The target is a Thil AANH domain-containing protein from a Candidatus Woesearchaeota archaeon, and the sequence used may be just one domain of it. The binder is a 114-residue nanobody. Both chains are numbered sequentially, with no antibody numbering scheme.

Target sequence: MHKALCLISGGYDSPVASSIIKERFEPIALHFSIQPFTDSKPELKTKNICKLLGIKKIYVISAGKLFAEIVNKCNHRYYYVLSKRLMLRIAEKIARKERCSFIVTGESLGQVSSQTLDNLTLIDKAAKLTVLRPLLAYDKNEIISMSKDLCLYEISTGPEVCDRLGPKNPKTRCNEKSIKEEERKLSIPNLVSNGVKNAKCEYIH

Starting nanobody: QVQLVESGGGLVQAGGSLRLSCAASGSISNIIFEGWYRQAPGKQRELVAAISFLGRINYADSVKGRFTLSRDNAKNTVYLQMNSLKPEDTAVYYCNVYNRGTYWGQGTQVTVSS

The site combines helices, loops and a little strand. Its hydrophobic surface includes the target's Ile20, Phe25, Phe102, Leu132 and Pro134, and it also offers the charged helix residues Arg24 and Asp124. The starting nanobody engages it with all three binding loops (CDR1, CDR2 and CDR3) and with framework residue Leu47. Every structure here is computed, and every gain, loss or lack of change is an estimate rather than a measurement.

## Round 1: R100Y

R100Y, in CDR3, is predicted to impair binding severely. The binder's Arg100 lies against the target's Tyr138 and Met146, but with tyrosine there the nanobody cannot be placed reliably. A rigid, uncharged ring may be a poor substitute for a flexible, positive side chain. The starting design remains the running best.

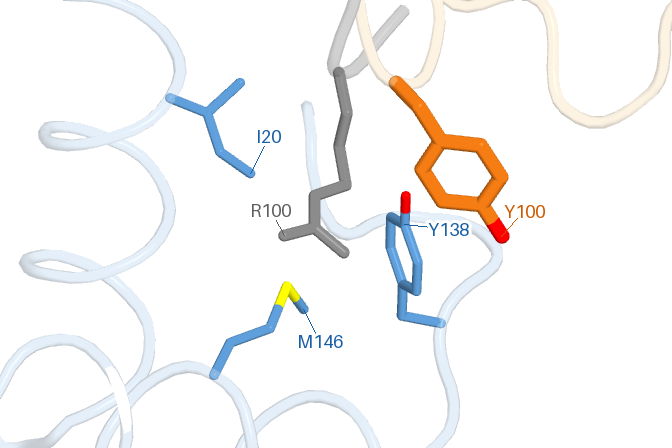
R100Y is laid onto the earlier pose near target Ile20, Tyr138 and Met146, with the old side chain gray, the new one orange and the target's residues blue. The close-ups each come from a single predicted structure, whose polar contacts are dashed; the text counts only contacts that most of the models share.

## Round 2: F33L

With F33L, in CDR1, predicted affinity rises. The binder's Phe33 rests on the target's Phe25, Phe102 and Leu132, and leucine keeps the last two. Elsewhere, binder Leu54 gains target Arg133, while binder Leu47 and Asn58 lose target Phe102 and Thr130, respectively. Lost contacts do not explain a gain, though a smaller hydrophobic side chain may settle more comfortably here. F33L is carried forward.

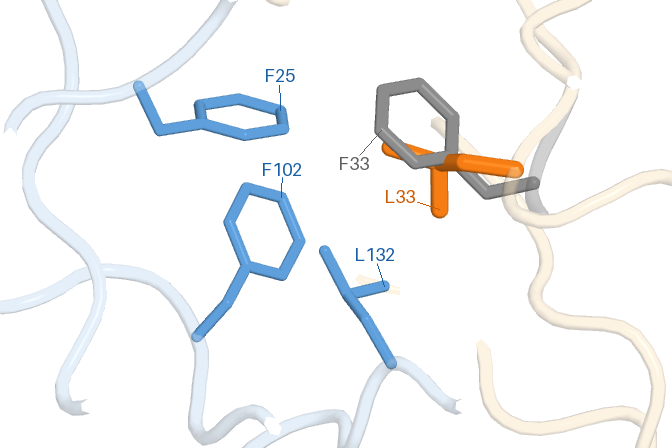
F33L is shown with target Phe25, Phe102 and Leu132.

## Round 3: S52W and R100Y

Pairing S52W in CDR2 with R100Y in CDR3 makes the nanobody far less likely to bind, by the model. In the running best, Ser52 only grazes target Thr130 and Val131, and Arg100 lies against target Ile20 and Met146. The variant has no dependable placement. R100Y was already very damaging alone, so we cannot tell whether tryptophan fits at position 52. Neither replacement is kept.

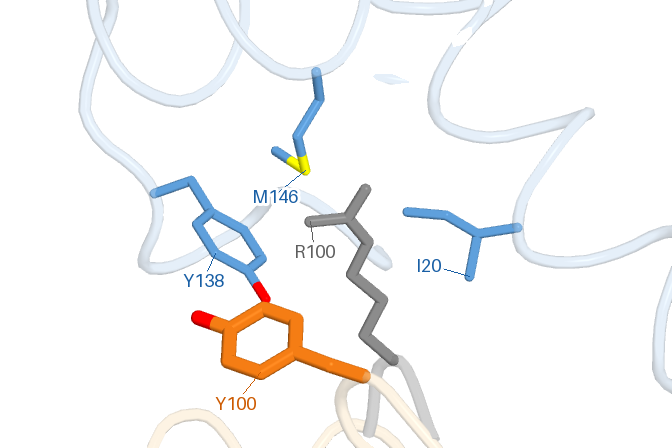
R100Y is laid onto the earlier pose beside target Ile20, Tyr138 and Met146.

## Round 4: L33T

Predicted affinity falls steeply with L33T, in CDR1. Leu33 covers target Phe102 and Leu132, whereas the threonine variant yields no trustworthy complex. Threonine is shorter, branches at the beta carbon beside the backbone, and carries a hydroxyl, any of which could be unwelcome on this hydrophobic patch. Leucine stays.

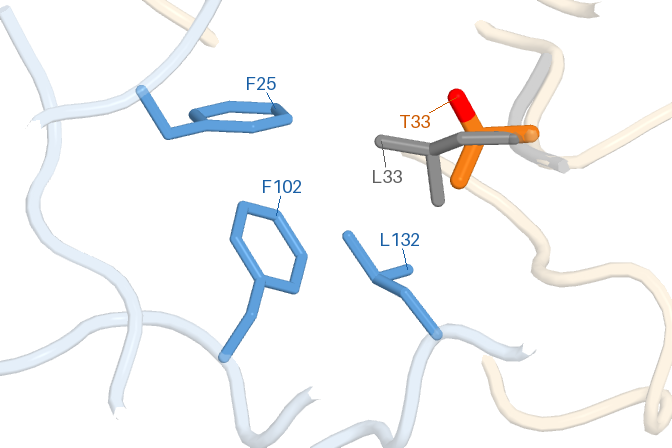
L33T is laid onto the earlier pose near target Phe25, Phe102 and Leu132.

## Round 5: N99Y

The CDR3 replacement N99Y leaves predicted binding about the same. Asn99 has no consistent partner, while tyrosine reaches target Ala137. Binder Asn30 and Arg100 gain hydrogen bonds to the backbone of target Leu136 and Ala137, respectively, but give up packing against Tyr138 and Met146. Binder Leu54 also leaves target Arg133. Gains and losses seem to cancel, and the running best is unchanged.

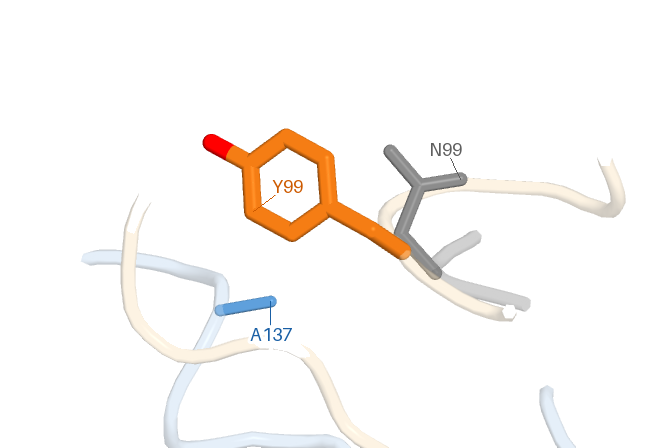
N99Y is shown beside target Ala137.

## Round 6: Y98L

Y98L, in CDR3, is predicted to improve binding. Tyr98 lies against target Arg24 and Phe25 and hydrogen-bonds to the backbone of Ile20. Leucine keeps the packing without that bond. A hydrogen bond at an interface must repay the cost of shedding water, so one inference is that nonpolar contact is worth more here than tyrosine's hydroxyl. This variant becomes the running best.

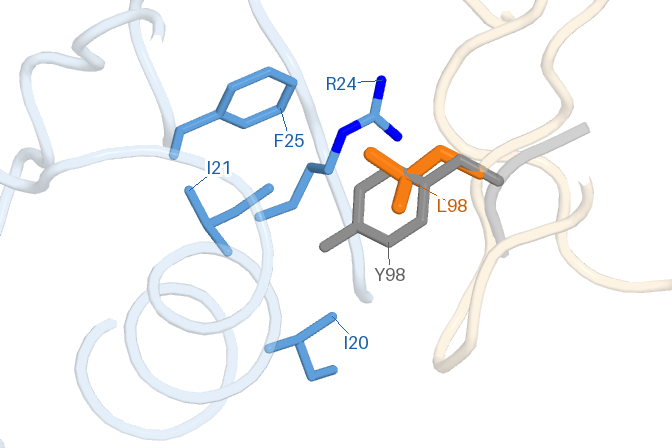
Y98L is shown with target Ile20, Ile21, Arg24 and Phe25.

## Round 7: L33V and N58G

With L33V in CDR1 and N58G in CDR2, the model rates the nanobody less likely to bind. Valine still touches target Phe102 and Leu132, as leucine does. Asn58 hydrogen-bonds to the backbone of target Ser101 and rests on Phe102, but glycine merely brushes Thr130. New contacts from binder Tyr37 and Ala50 evidently do not compensate. Either replacement could be responsible, and both are dropped.

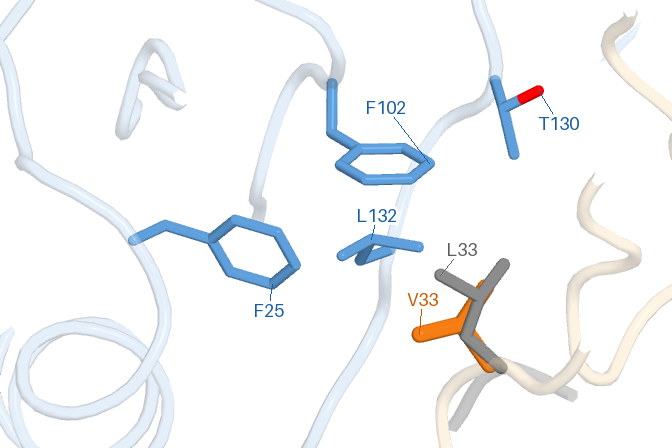
L33V is shown among target Phe25, Phe102, Thr130 and Leu132.

## Round 8: T102L

Under T102L, in CDR3, predicted affinity falls. The binder's Thr102 hydrogen-bonds to target Arg24, whereas leucine can only lie against it. Binder Leu98 shifts from Arg24 to Leu132, and binder Leu47 loses its backbone hydrogen bond to target His2. A small polar residue probably suits this spot beside the arginine better than a larger nonpolar one. Threonine is retained.

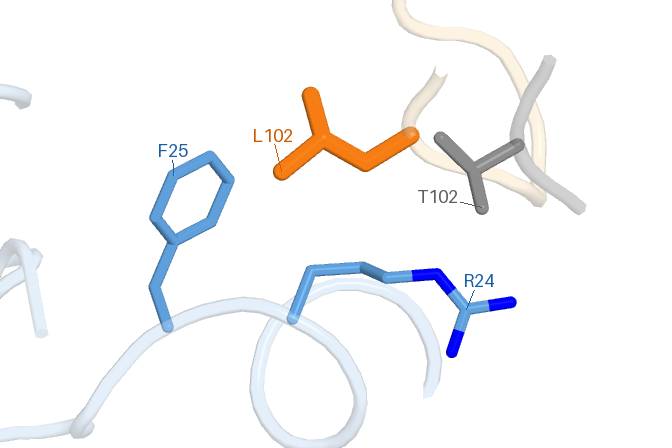
T102L is shown next to target Arg24 and Phe25.

## Round 9: L33I

L33I, in CDR1, is predicted to impair binding. Isoleucine meets the same target residues as leucine, Phe102 and Leu132, although binder Leu98 loses target Phe25. Since the two side chains are isomers, shape is the likely cause. Isoleucine, valine and threonine all branch at the beta carbon, and each appears at this position in a variant with weaker predicted binding. Leu33 remains.

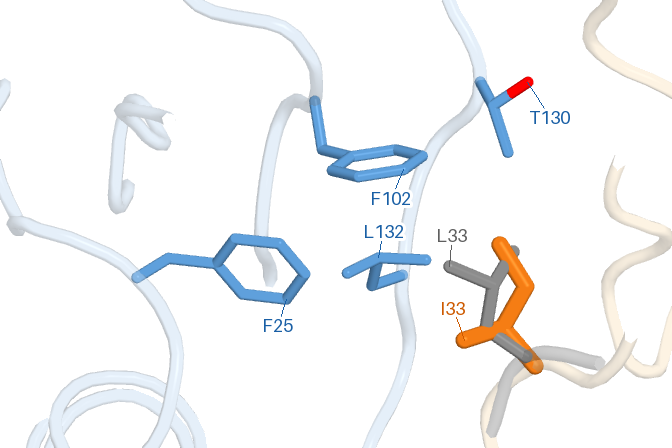
L33I is shown with target Phe25, Phe102, Thr130 and Leu132.

## Round 10: R56Y

The nanobody carrying R56Y, in CDR2, is less likely to bind, by the model. Arg56 forms a salt bridge with target Asp124 and lies along Thr130. Tyrosine instead rests on Asp124 and hydrogen-bonds to the backbone of Thr121, while binder Leu54 loses touch with Asp124. A neutral ring probably complements this acidic spot less well than a long, positive side chain. The running best keeps arginine.

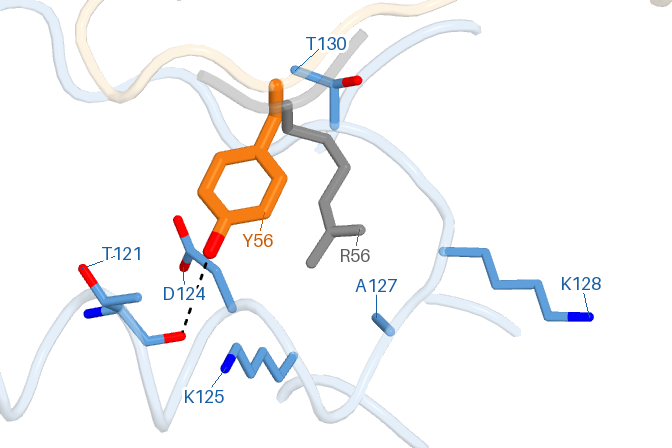
R56Y is shown near target Thr121, Asp124, Lys125, Ala127, Lys128 and Thr130.

## Round 11: L54G

L54G, also in CDR2, lowers predicted affinity. Leu54 sits against target Leu120, Asp124 and Leu136, and glycine holds none of them. Binder Arg56 also trades its salt bridge with Asp124 for a hydrogen bond to the backbone of target Lys128. Removing the side chain probably uncovers hydrophobic surface and may loosen the loop. The replacement is discarded.

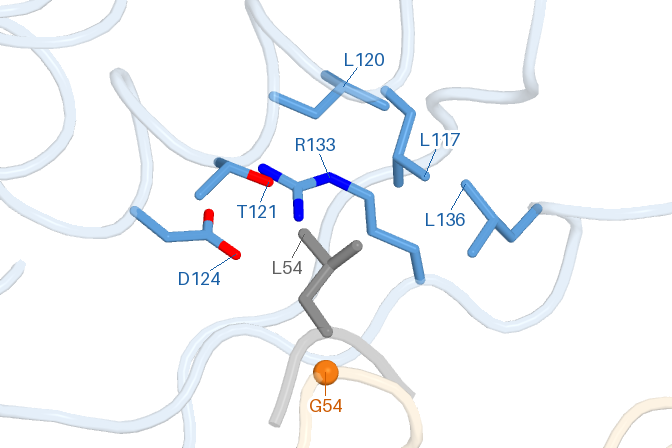
L54G is shown with target Leu117, Leu120, Thr121, Asp124, Arg133 and Leu136.

## Round 12: I32F and T102S

Together, I32F in CDR1 and T102S in CDR3 are predicted to improve binding. Ile32 touches target Leu132 and Pro134. Phenylalanine keeps both and extends to the helix residues Ile20 and Ile21, while binder Arg100 leaves Ile20. Serine stays against target Arg24 without threonine's hydrogen bond. The ring's wider hydrophobic reach is a plausible explanation, but this round cannot separate the two replacements. Both enter the running best.

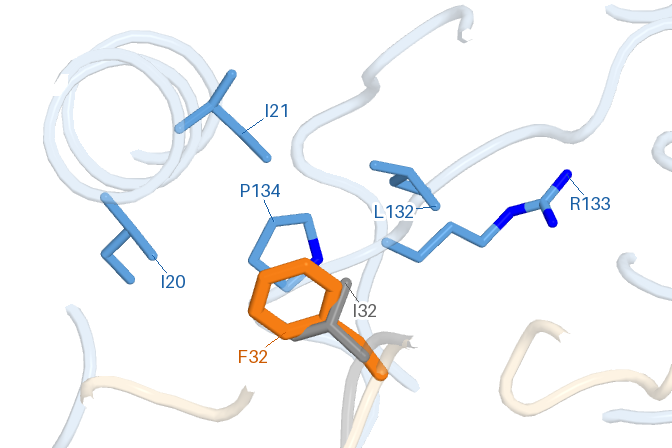
I32F is shown among target Ile20, Ile21, Leu132, Arg133 and Pro134.

## Round 13: F32S

Predicted affinity falls with F32S, in CDR1. Where Phe32 spans target Ile20, Ile21, Leu132 and Pro134, serine only skims Leu132, Arg133 and Pro134. Binder Leu98 also loses target Arg24 and Phe25, although binder Asn30 and Arg100 gain hydrogen bonds to the target's backbone. The ring seems to supply packing that these bonds cannot replace, and it stays.

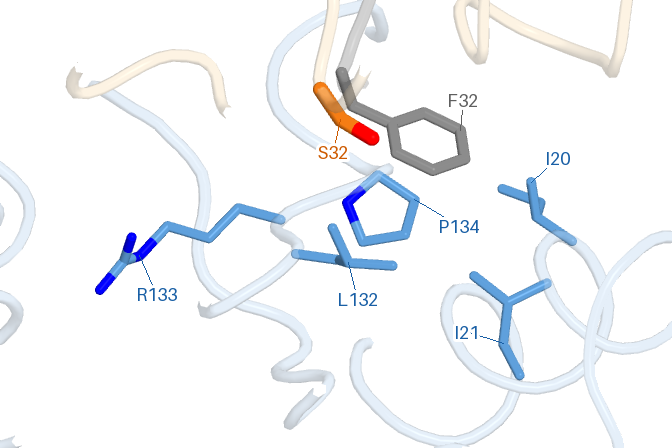
F32S is shown with target Ile20, Ile21, Leu132, Arg133 and Pro134.

## Round 14: F32L

F32L, at the same CDR1 position, is predicted to impair binding greatly. Leucine keeps only target Pro134, losing Ile20, Ile21 and Leu132. Hydrophobicity alone is apparently not enough, and the ring's reach and flat shape may matter. The contacts do not explain why leucine fares even worse than serine. Phe32 is kept.

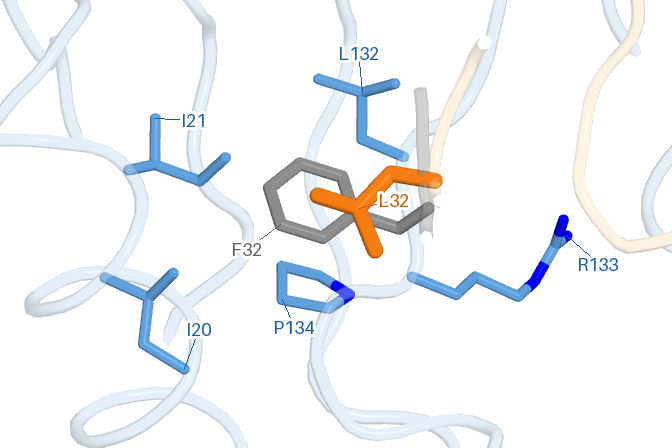
F32L is shown beside target Ile20, Ile21, Leu132, Arg133 and Pro134.

## Round 15: L98W

With L98W, in CDR3, the nanobody is more likely to bind, by the model. Leu98 touches target Arg24 and Phe25, and tryptophan adds Ile20 and Ile21. Framework Tyr37 gains packing and a hydrogen bond with Arg24. The gain comes even though binder Arg56 loses its salt bridge with target Asp124 and binder Leu47 its hydrogen bond to His2.

Size alone cannot be the reason, since leucine outperformed tyrosine. More likely, the position rewards broad nonpolar coverage and has little use for a hydroxyl. L98W is carried forward.

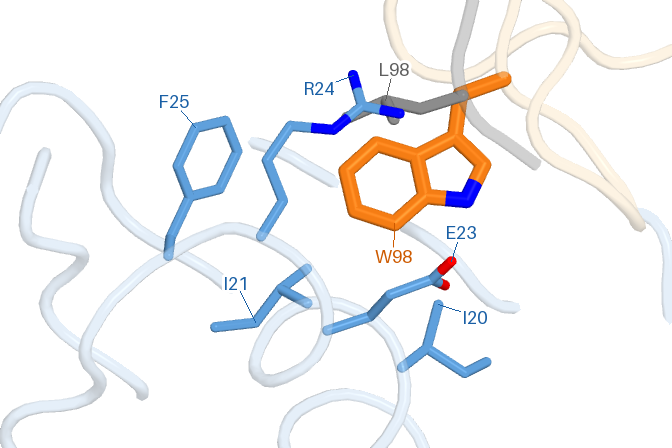
L98W is shown with target Ile20, Ile21, Glu23, Arg24 and Phe25.

## Round 16: R100K

R100K, in CDR3, makes little difference to predicted affinity. In the running best, Arg100 now lies against target Ala137 and Tyr138, hydrogen-bonds to the backbone of Ala137 and forms a salt bridge with Glu142. Lysine preserves everything except the backbone bond, which suggests that length and charge matter more than that bond. With no clear gain, arginine stays.

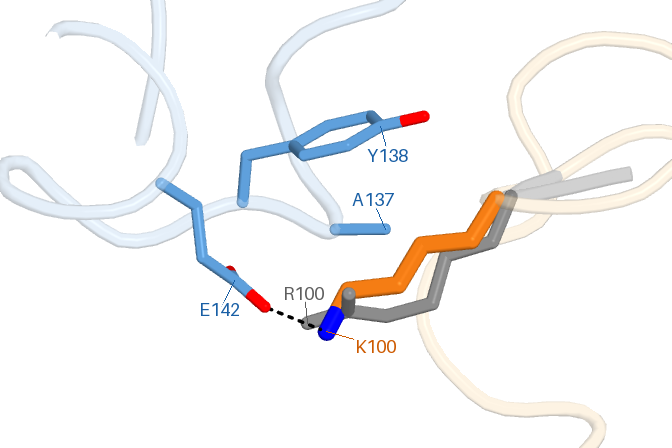
R100K is shown near target Ala137, Tyr138 and Glu142.

## Round 17: R100Q

R100Q, in CDR3, brings a large fall in predicted affinity. Glutamine loses arginine's contacts with target Ala137, Tyr138 and Glu142 and rests on Met146 instead. Binder Arg56 regains its salt bridge with target Asp124, but that does not rescue the design. Lysine is tolerated at position 100 while glutamine and tyrosine are not, so positive charge is the likely requirement. Arg100 is retained.

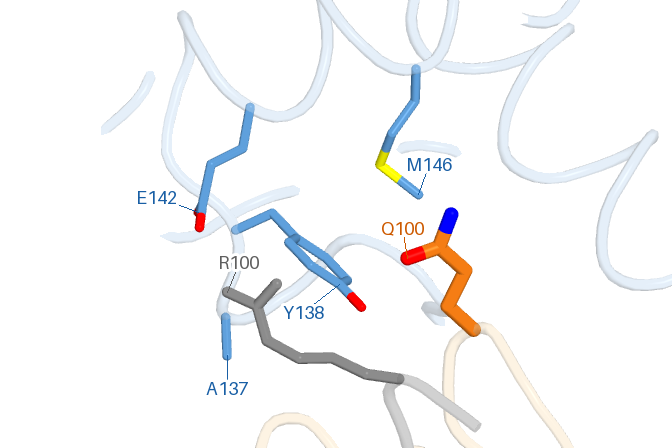
R100Q is shown with target Ala137, Tyr138, Glu142 and Met146.

## The final design

The overall best is the design from round 15, which differs from the start by I32F, F33L, Y98W and T102S. Its predicted binding is far better than that of the starting nanobody, and its interface is modelled with confidence.

Final nanobody: QVQLVESGGGLVQAGGSLRLSCAASGSISNIFLEGWYRQAPGKQRELVAAISFLGRINYADSVKGRFTLSRDNAKNTVYLQMNSLKPEDTAVYYCNVWNRGSYWGQGTQVTVSS

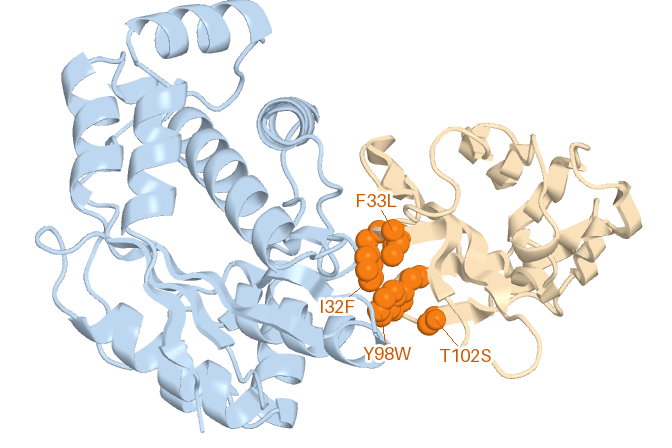
The whole final complex is shown with the target pale blue, the binder pale orange and the side chains that differ from the start as orange spheres.

## What this target wants

The predictions favor a hydrophobic center with particular shapes. Binder Phe32 bridges target Ile20, Ile21 and Pro134, Trp98 covers Ile20, Ile21, Arg24 and Phe25, and Leu33 sits on Phe25, Phe102 and Leu132. Nearby, binder Leu54 supplies packing against target Leu120 and Asp124.

Around that center, they favor a long, positive side chain at binder position 100, either arginine or lysine, facing target Glu142. Arginine is also preferred to tyrosine at position 56, although its salt bridge with target Asp124 is absent from the final model. Position 102 appears to suit a small hydroxyl-bearing residue, and Ser102 joins binder Tyr37 and Asn96 in hydrogen-bonding to target Arg24.

The predictions advise against serine or leucine at binder position 32, beta-branched residues at 33, glycine at 54, uncharged residues at 100 and leucine at 102.